An arginine on one of the target's helices sits among polar binder groups, meeting an aspartate, tyrosine and threonine side chains, and a piece of loop backbone. The target is the protein with UniProt accession Q9P4D8, or a domain of it, and the binder is a nanobody. All structures and binding effects here are computed, not measured, and may be mistaken.

Target sequence: MDFMKPETVLDLGNIRDALVRMEDTIIFNFIERSQFYASPSVYKVNQFPIPNFDGSFLDWLLSQHERIHSQVRRYDAPDEVPFFPNVLEKTFLPKINYPSVLASYADEINVNKEILKIYTSEIVPGIAAGSGEQEDNLGSCAMADIECLQSLSRRIHFGRFVAEAKFISEGDKIVDLIKKRDVEGIEALITNAEVEKRILDRLLEKGRAYGTDPTLKFTQHIQSKVKPEVIVKIYKDFVIPLTKKVEVDYLLRRLEDEEDDDATQKSGGYVDRFLSSGLY

Starting nanobody: QVQLVESGGGLVQAGGSLRLSCAASGFTFRSYAMAWFRRAPGKEREFVAYIYSSGGRTDYTDSVKGRFTISRDHAKNTVSLQMNSLRPEDTAVYYCAADWGFEETYFDHWGQGTRVTVSA

Predicted complex (target, then binder):
Amino acid sequence: MDFMKPETVLDLGNIRDALVRMEDTIIFNFIERSQFYASPSVYKVNQFPIPNFDGSFLDWLLSQHERIHSQVRRYDAPDEVPFFPNVLEKTFLPKINYPSVLASYADEINVNKEILKIYTSEIVPGIAAGSGEQEDNLGSCAMADIECLQSLSRRIHFGRFVAEAKFISEGDKIVDLIKKRDVEGIEALITNAEVEKRILDRLLEKGRAYGTDPTLKFTQHIQSKVKPEVIVKIYKDFVIPLTKKVEVDYLLRRLEDEEDDDATQKSGGYVDRFLSSGLY
Amino acid sequence: QVQLVESGGGLVQAGGSLRLSCAASGFTFRSYAMAWFRRAPGKEREFVAYIYSSGGRTDYTDSVKGRFTISRDHAKNTVSLQMNSLRPEDTAVYYCAADWGFEETYFDHWGQGTRVTVSA
């Protein structure tokens, strides 16, 4: 998938390959985070005397990473969504003009506050090595947390690309539901319980395989730190539902970019322009 | 109403060729990945060939690589399977299927099948 080539972005095969790769990244990041205790002090507001900052150690560290990374164009990429939009700064690199593939409001579809809350309250306790403090590893722990949060954010917000591809494919059905503001109807249209079950079954197999990697004989002691069933539960209870929320929120506003499908000034629907341009 | 209609099956001698065709209607064909499956007598349905919606990416089961070619025509809304160097073990009912699963493969549309018989 190349964001400079719009024809590669909404292709079913490229979207699927990206989602599967993000899944692998999330599993590896959970395994790395599982090396540390829960360390609730990392997430407690004002636990440490950070100059001129109100928040947790994680909040501070993640916000600084995002501020620095924005200066090198990280959050100019269509698939990157910041946790702290207000800390972003101007890039000192030449600006990249990515072709418009998503709706103009795509950057407003942001569930990272909810991801951060769920991560600290539900995910960390489920994957940590133990329920305690590990004060000699706070920085390393928070760095592992950042990798987890950023990979979860990318995977969940990739629902915007999935939603756009679904709109192009089945727009007539979705248009009626959007006009009715039928949230439950849109969610039902985008949901496939058999696909969700197969995703969970794949995660279970991957979690078992990664925990027993035959090339990592020297790391046998870490192979059992994250139970595959915990990874499956995190996807079932949080990743999949939040992805669907992103898809629904994206679709509910999608007609804003069409300038109304019945508008007389429109040169054609997004679907027609996309297909007419030779994009696949 | 979604329809996938296969054609081109029949009786052929070993070493011969057949071209299967699948006509699609009732959905946005160019957005879907397409596949051929087959079911031999007394066996489970098995994967044969796959073609992605764009990019010209294809995949085949090992037993048909180099002999079978999947292709698609967006203007005609058809997917085809060119079967060369046919063998008796290729005898099966061949099914066309459409895949729109983003997070996992999901064949939500299936044809009725066309019978291919390869005689020794």

Numbering runs sequentially along each chain, with no antibody scheme. The arginine is target Arg16, and its binder partners are Tyr50 in the CDR2 loop and Asp99, Gly101 and Thr105 in CDR3. Nearby, binder Phe102 rests against target Leu12, Ile15, Val162, Ala165 and Lys166, while binder Glu104 pairs with target Arg198 and Arg202. Each mutant is built from and compared with the template, meaning the best design so far.

A98K/T105V/H109Y is predicted to leave the complex about as stable as before. Valine has threonine's shape but no hydroxyl, so binder position 105 loses its hydrogen bond to target Arg16 while keeping its backbone bond to target Arg198. Binder positions 98 and 109 make no lasting contact. The hydroxyl seems dispensable in this combination, and the template stays.

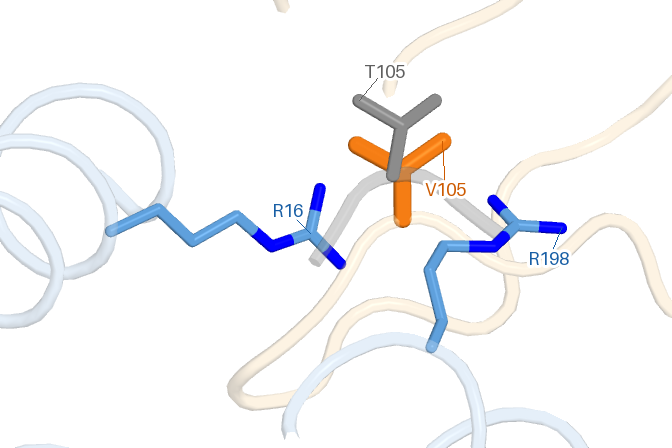
T105V beside target Arg16 and Arg198, with the old side chain gray, the new one orange and target residues blue. In every panel, a dashed line is a polar contact in that particular model; some don't hold up in repeat predictions, and the text doesn't count them.

By the model's reckoning, S54N/G55S/A98K is a weaker binder than the template. Binder Asn54 rests against target Asp11, where serine made a backbone hydrogen bond, and the other changed residues have no steady partner. The nanobody shifts, losing the bonds from its Ser53 to target Asp11 and its Thr28 to target Ser169. Replacing a flexible glycine may reshape CDR2, but no change is isolated.

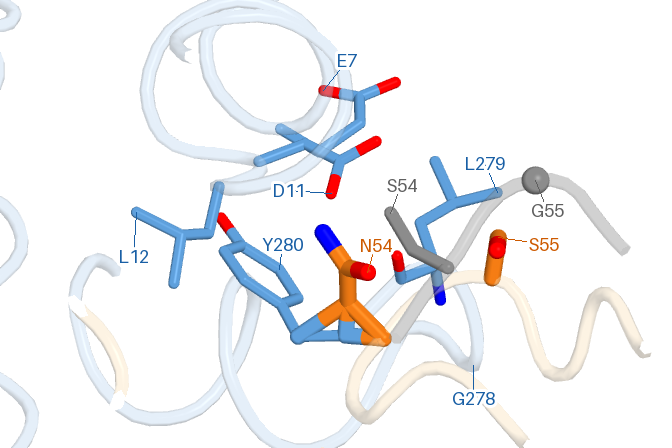
S54N/G55S with target residues including Glu7, Asp11 and Leu12.

S53W/A98K leaves the predicted hold on the target about as it was. Binder Ser53 donates or accepts a hydrogen bond at target Asp11, whereas tryptophan lies against target Leu12, Phe274 and Leu275. Binder Ser54 also loses its bond to that aspartate, so the new hydrophobic contact may only repay the polar loss.

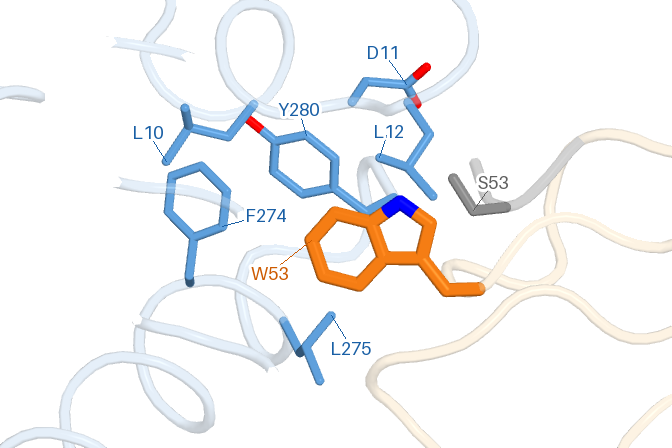
S53W among target Asp11, Leu12, Phe274 and Leu275.

The model says T28I/E104M leaves the interface about equally strong. Binder Met104 gives up the salt bridges to target Arg198 and Arg202 and instead lies along those residues and Ile199. In CDR1, Ile28 still touches target Ser169 but cannot bond to its backbone. Arginine has a greasy stem beneath its charge, which may let packing compensate. The starting design remains the template.

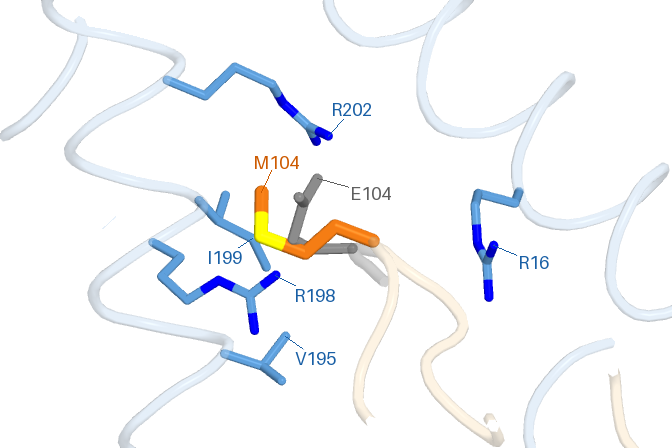
E104M near target Arg198, Ile199 and Arg202.

R30S/A98K is predicted to stabilize the complex, and it becomes the template. Neither position touches the target steadily, before or after. Elsewhere, binder Phe102 gains a backbone bond to target Arg16 and leaves Ile15, binder Ser31 meets target Ser169, and binder Trp100 trades target Ala165 and Ser169 for Asn192. An indirect adjustment of the loops is plausible, though neither change can take the credit alone.

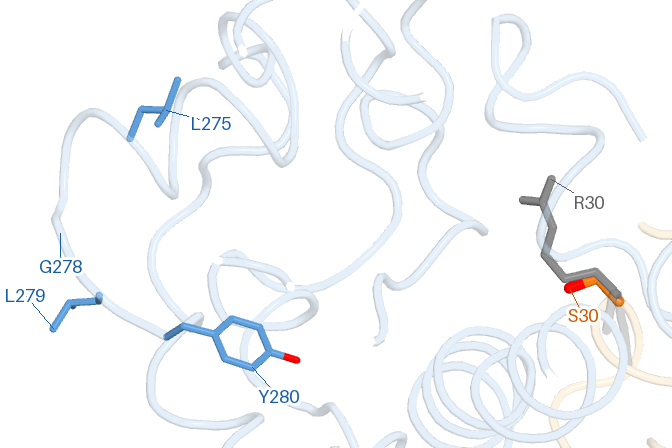
R30S with target Leu275, Gly278, Leu279 and Tyr280.

As modelled, T28K/S30R/S54R binds about as well as the template and is set aside. Binder Lys28 bonds to the backbone of target Ile168. Binder Arg30, unlike the serine, lies along the target's tail and bonds to the backbone of Gly278 and Tyr280, while binder Arg54 only grazes the surface. Added contacts need not add strength, perhaps because ordering long side chains has a cost.

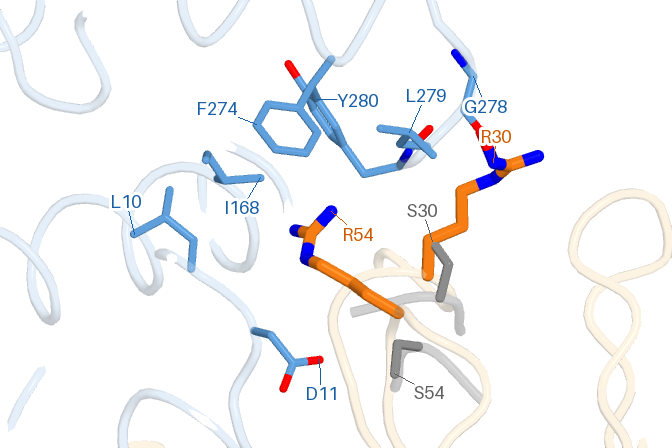
S30R/S54R with target Asp11, Ile168, Gly278 and Tyr280.

S30R/D59E leaves the computed grip essentially unchanged, and the template stands. Neither binder position engages the target in either form. Arginine thus returns at 30 without an evident penalty, a warning against crediting its removal for the earlier gain.

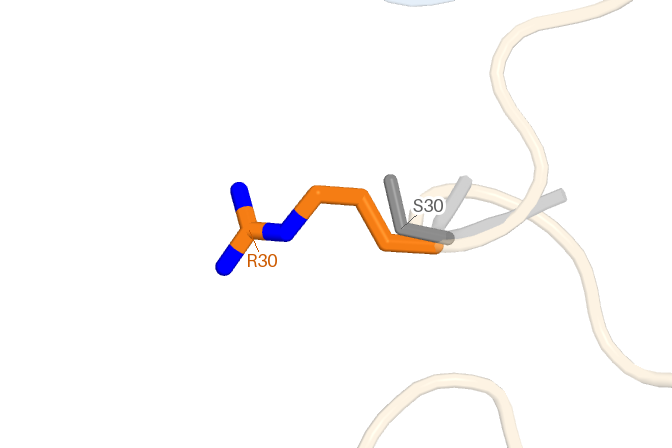
S30R, with no target residue near enough to draw.

The model says S31N/F102E greatly weakens the interface. Binder Phe102 covers target Leu12, Ala165, Lys166 and Ser169. Glutamate keeps only the lysine among these, forming a salt bridge, and reaches target Ile190, but it also nears the like charge of target Glu247. Binder Tyr50 and Gly101 lose their bonds to target Arg16, and binder Asn31 merely brushes Ser169 on the target. A charge in a largely nonpolar pocket is the likely problem, although S31N may contribute.

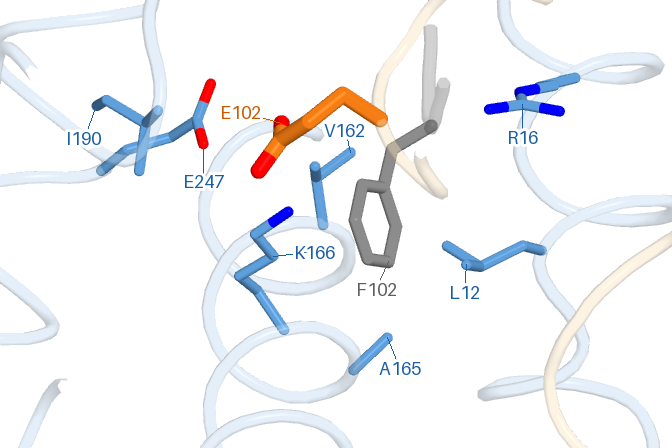
F102E among target Leu12, Lys166, Ile190 and Glu247.

The predicted outcome of S30R/F102Y is a less stable complex. Binder Tyr102 keeps most of the ring's packing and its backbone bond to target Arg16, and adds a hydrogen bond to target Ser169. Binder Arg30 has no steady partner. The contacts do not explain the loss; possibly the new bond fails to repay stripping water from the hydroxyl.

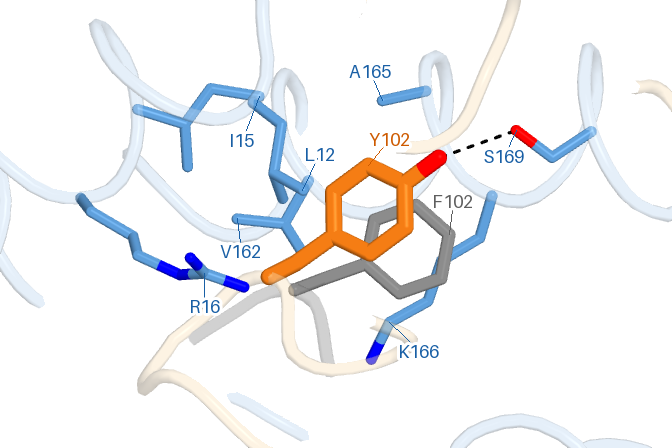
F102Y among target Leu12, Ala165, Lys166 and Ser169.

By the model's reckoning, T28K/A33G/S54R is a slightly stronger binder, and all three changes are carried forward. Where binder Thr28 only skims target Ser169, lysine bonds to the backbone of target Ile168. Binder Arg54 lightly touches target Asp11 and Val271, and binder position 33 stays out of contact. T28K and S54R earlier gave no gain alongside S30R, so the small benefit seems to depend on context.

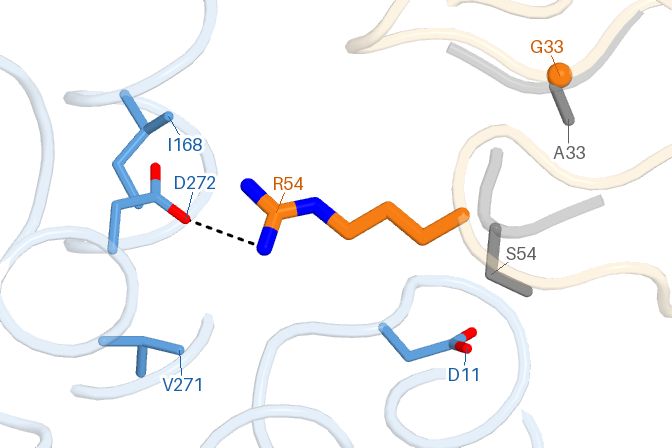
S54R/A33G with target Asp11, Ile168, Val271 and Asp272.

R54S/D59E leaves the predicted hold looser. Binder position 54 is marginal as either residue, and 59 remains uninvolved. The clearer differences are in CDR3, where Gly101 loses its bond to target Arg16 and Phe102 slips from target Leu12 and Ala165 toward Val162. That could account for the loss, but how these changes cause it is unclear.

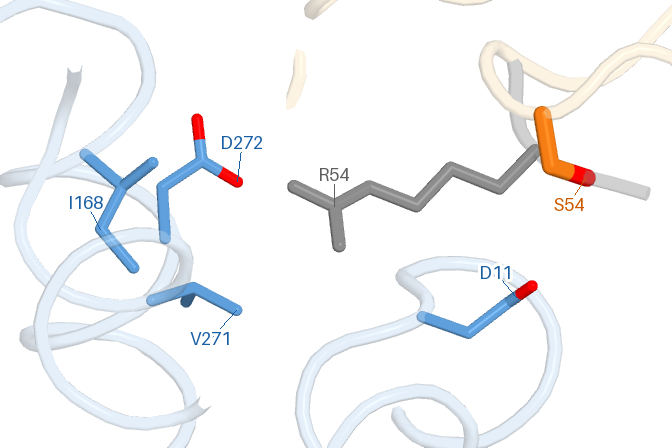
R54S near target Asp11, Ile168, Val271 and Asp272.

The model says D59E/E104D strengthens the interface, making this mutant the template. In the preceding template, binder Glu104 leans on target Arg198 but forms a salt bridge only with Arg202. Aspartate, one carbon shorter, bridges both. Binder Glu59 still has no partner, so better placement of the charge at 104 is the likelier explanation.

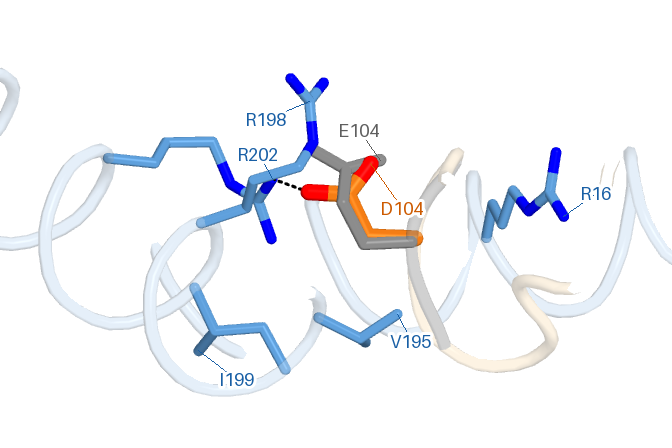
E104D beside target Arg198 and Arg202.

S30R/R54S is expected to leave the stability of the complex about the same, and it is not kept. Binder Ser54 hydrogen bonds to target Asp11 in place of arginine's glancing contacts, and binder position 30 stays unengaged. Arginine at 54 therefore appears not to be essential.

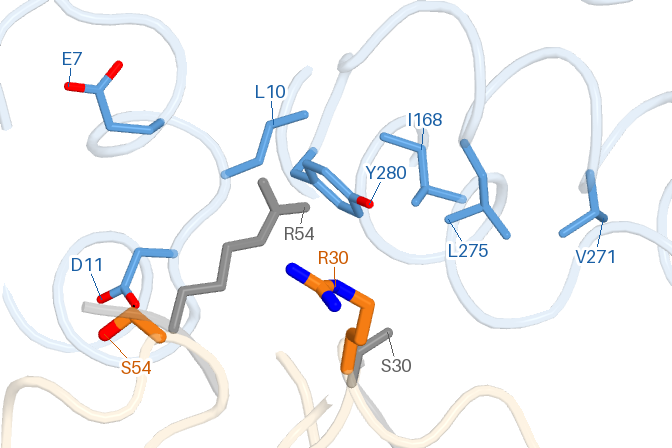
R54S/S30R with target Glu7, Asp11, Leu275 and Tyr280.

As modelled, S30R/R54S/D104E is a weaker binder than the template. It differs from the previous mutant only at 104, which isolates that change. Binder Glu104 keeps the salt bridge to target Arg202, loses the one to Arg198 and approaches the negative charge of target Glu23. The nanobody shifts, and its Tyr50 and Gly101 release target Arg16. In this setting, the longer acid seems to overshoot its best position.

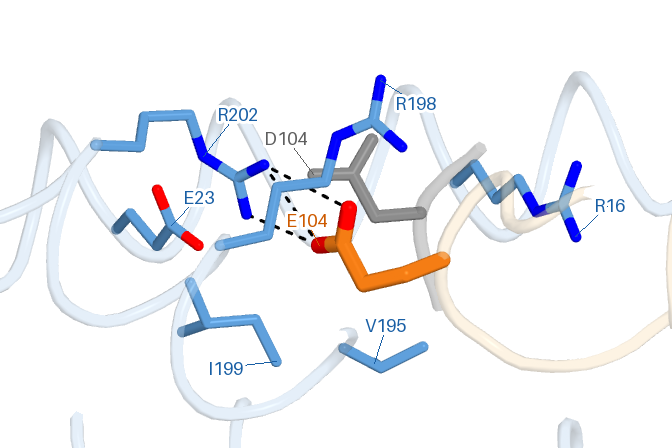
D104E among target Arg16, Glu23, Arg198 and Arg202.

S31T/G101L/D104W leaves the predicted hold far looser. In the template, binder Ser31 bonds to target Ser169, Gly101 to target Arg16, and Asp104 to target Arg198 and Arg202. The mutant cannot be placed reliably, so its contacts are unknown. Added bulk in CDR3 and the lost charge are reasonable suspects, but the three changes cannot be separated.

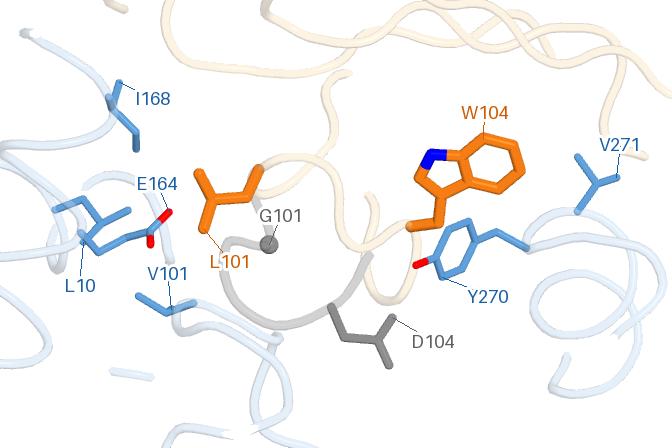
D104W/G101L, with the old binder laid onto the new pose, near target Leu10, Glu164, Ile168 and Tyr270.

The best design overall is the template produced by D59E/E104D, which carries T28K/R30S/A33G/S54R/D59E/A98K/E104D relative to the start. It is predicted to bind far better than the starting nanobody, with moderate confidence in the modelled interface.

Final nanobody: QVQLVESGGGLVQAGGSLRLSCAASGFKFSSYGMAWFRRAPGKEREFVAYIYSRGGRTEYTDSVKGRFTISRDHAKNTVSLQMNSLRPEDTAVYYCAKDWGFEDTYFDHWGQGTRVTVSA

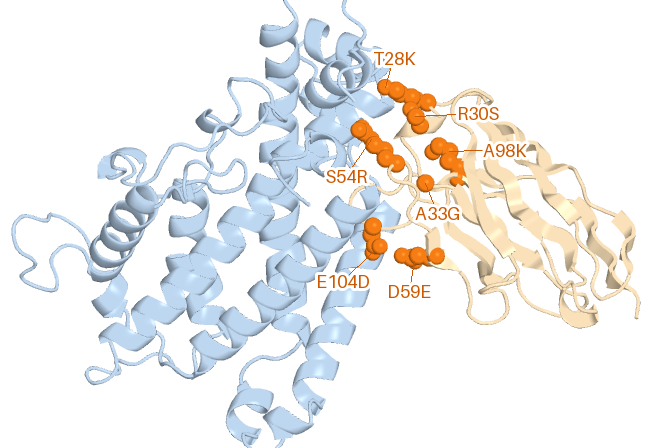
The whole final complex, with the target pale blue, the binder pale orange and side chains that differ from the start as orange spheres.

The predictions favor a binder that surrounds target Arg16, using Tyr50, the acid of Asp99 and the backbone of Gly101 and Phe102. Several mutants predicted to bind more weakly lose part of this network, although the Thr105 hydroxyl appears expendable. Binder position 102 does best as phenylalanine against target Leu12, Ala165 and Lys166, and position 104 as a short acid between target Arg198 and Arg202. Around this core, binder Arg57 pairs with target Asp17, binder Ser31 and Tyr32 meet target Ser169, and binder Lys28 reaches target Ile168, Ser267 and Asp272, though none is tested alone.

The predictions argue against a charge or hydroxyl on the side chain at binder position 102, against lengthening the acid at 104 and, less certainly, against bulky residues at 101 and 104 together. Extra contacts from binder positions 30 and 53 bring no clear gain, so a change at the rim is best judged by whether CDR3 stays seated around the target's arginines.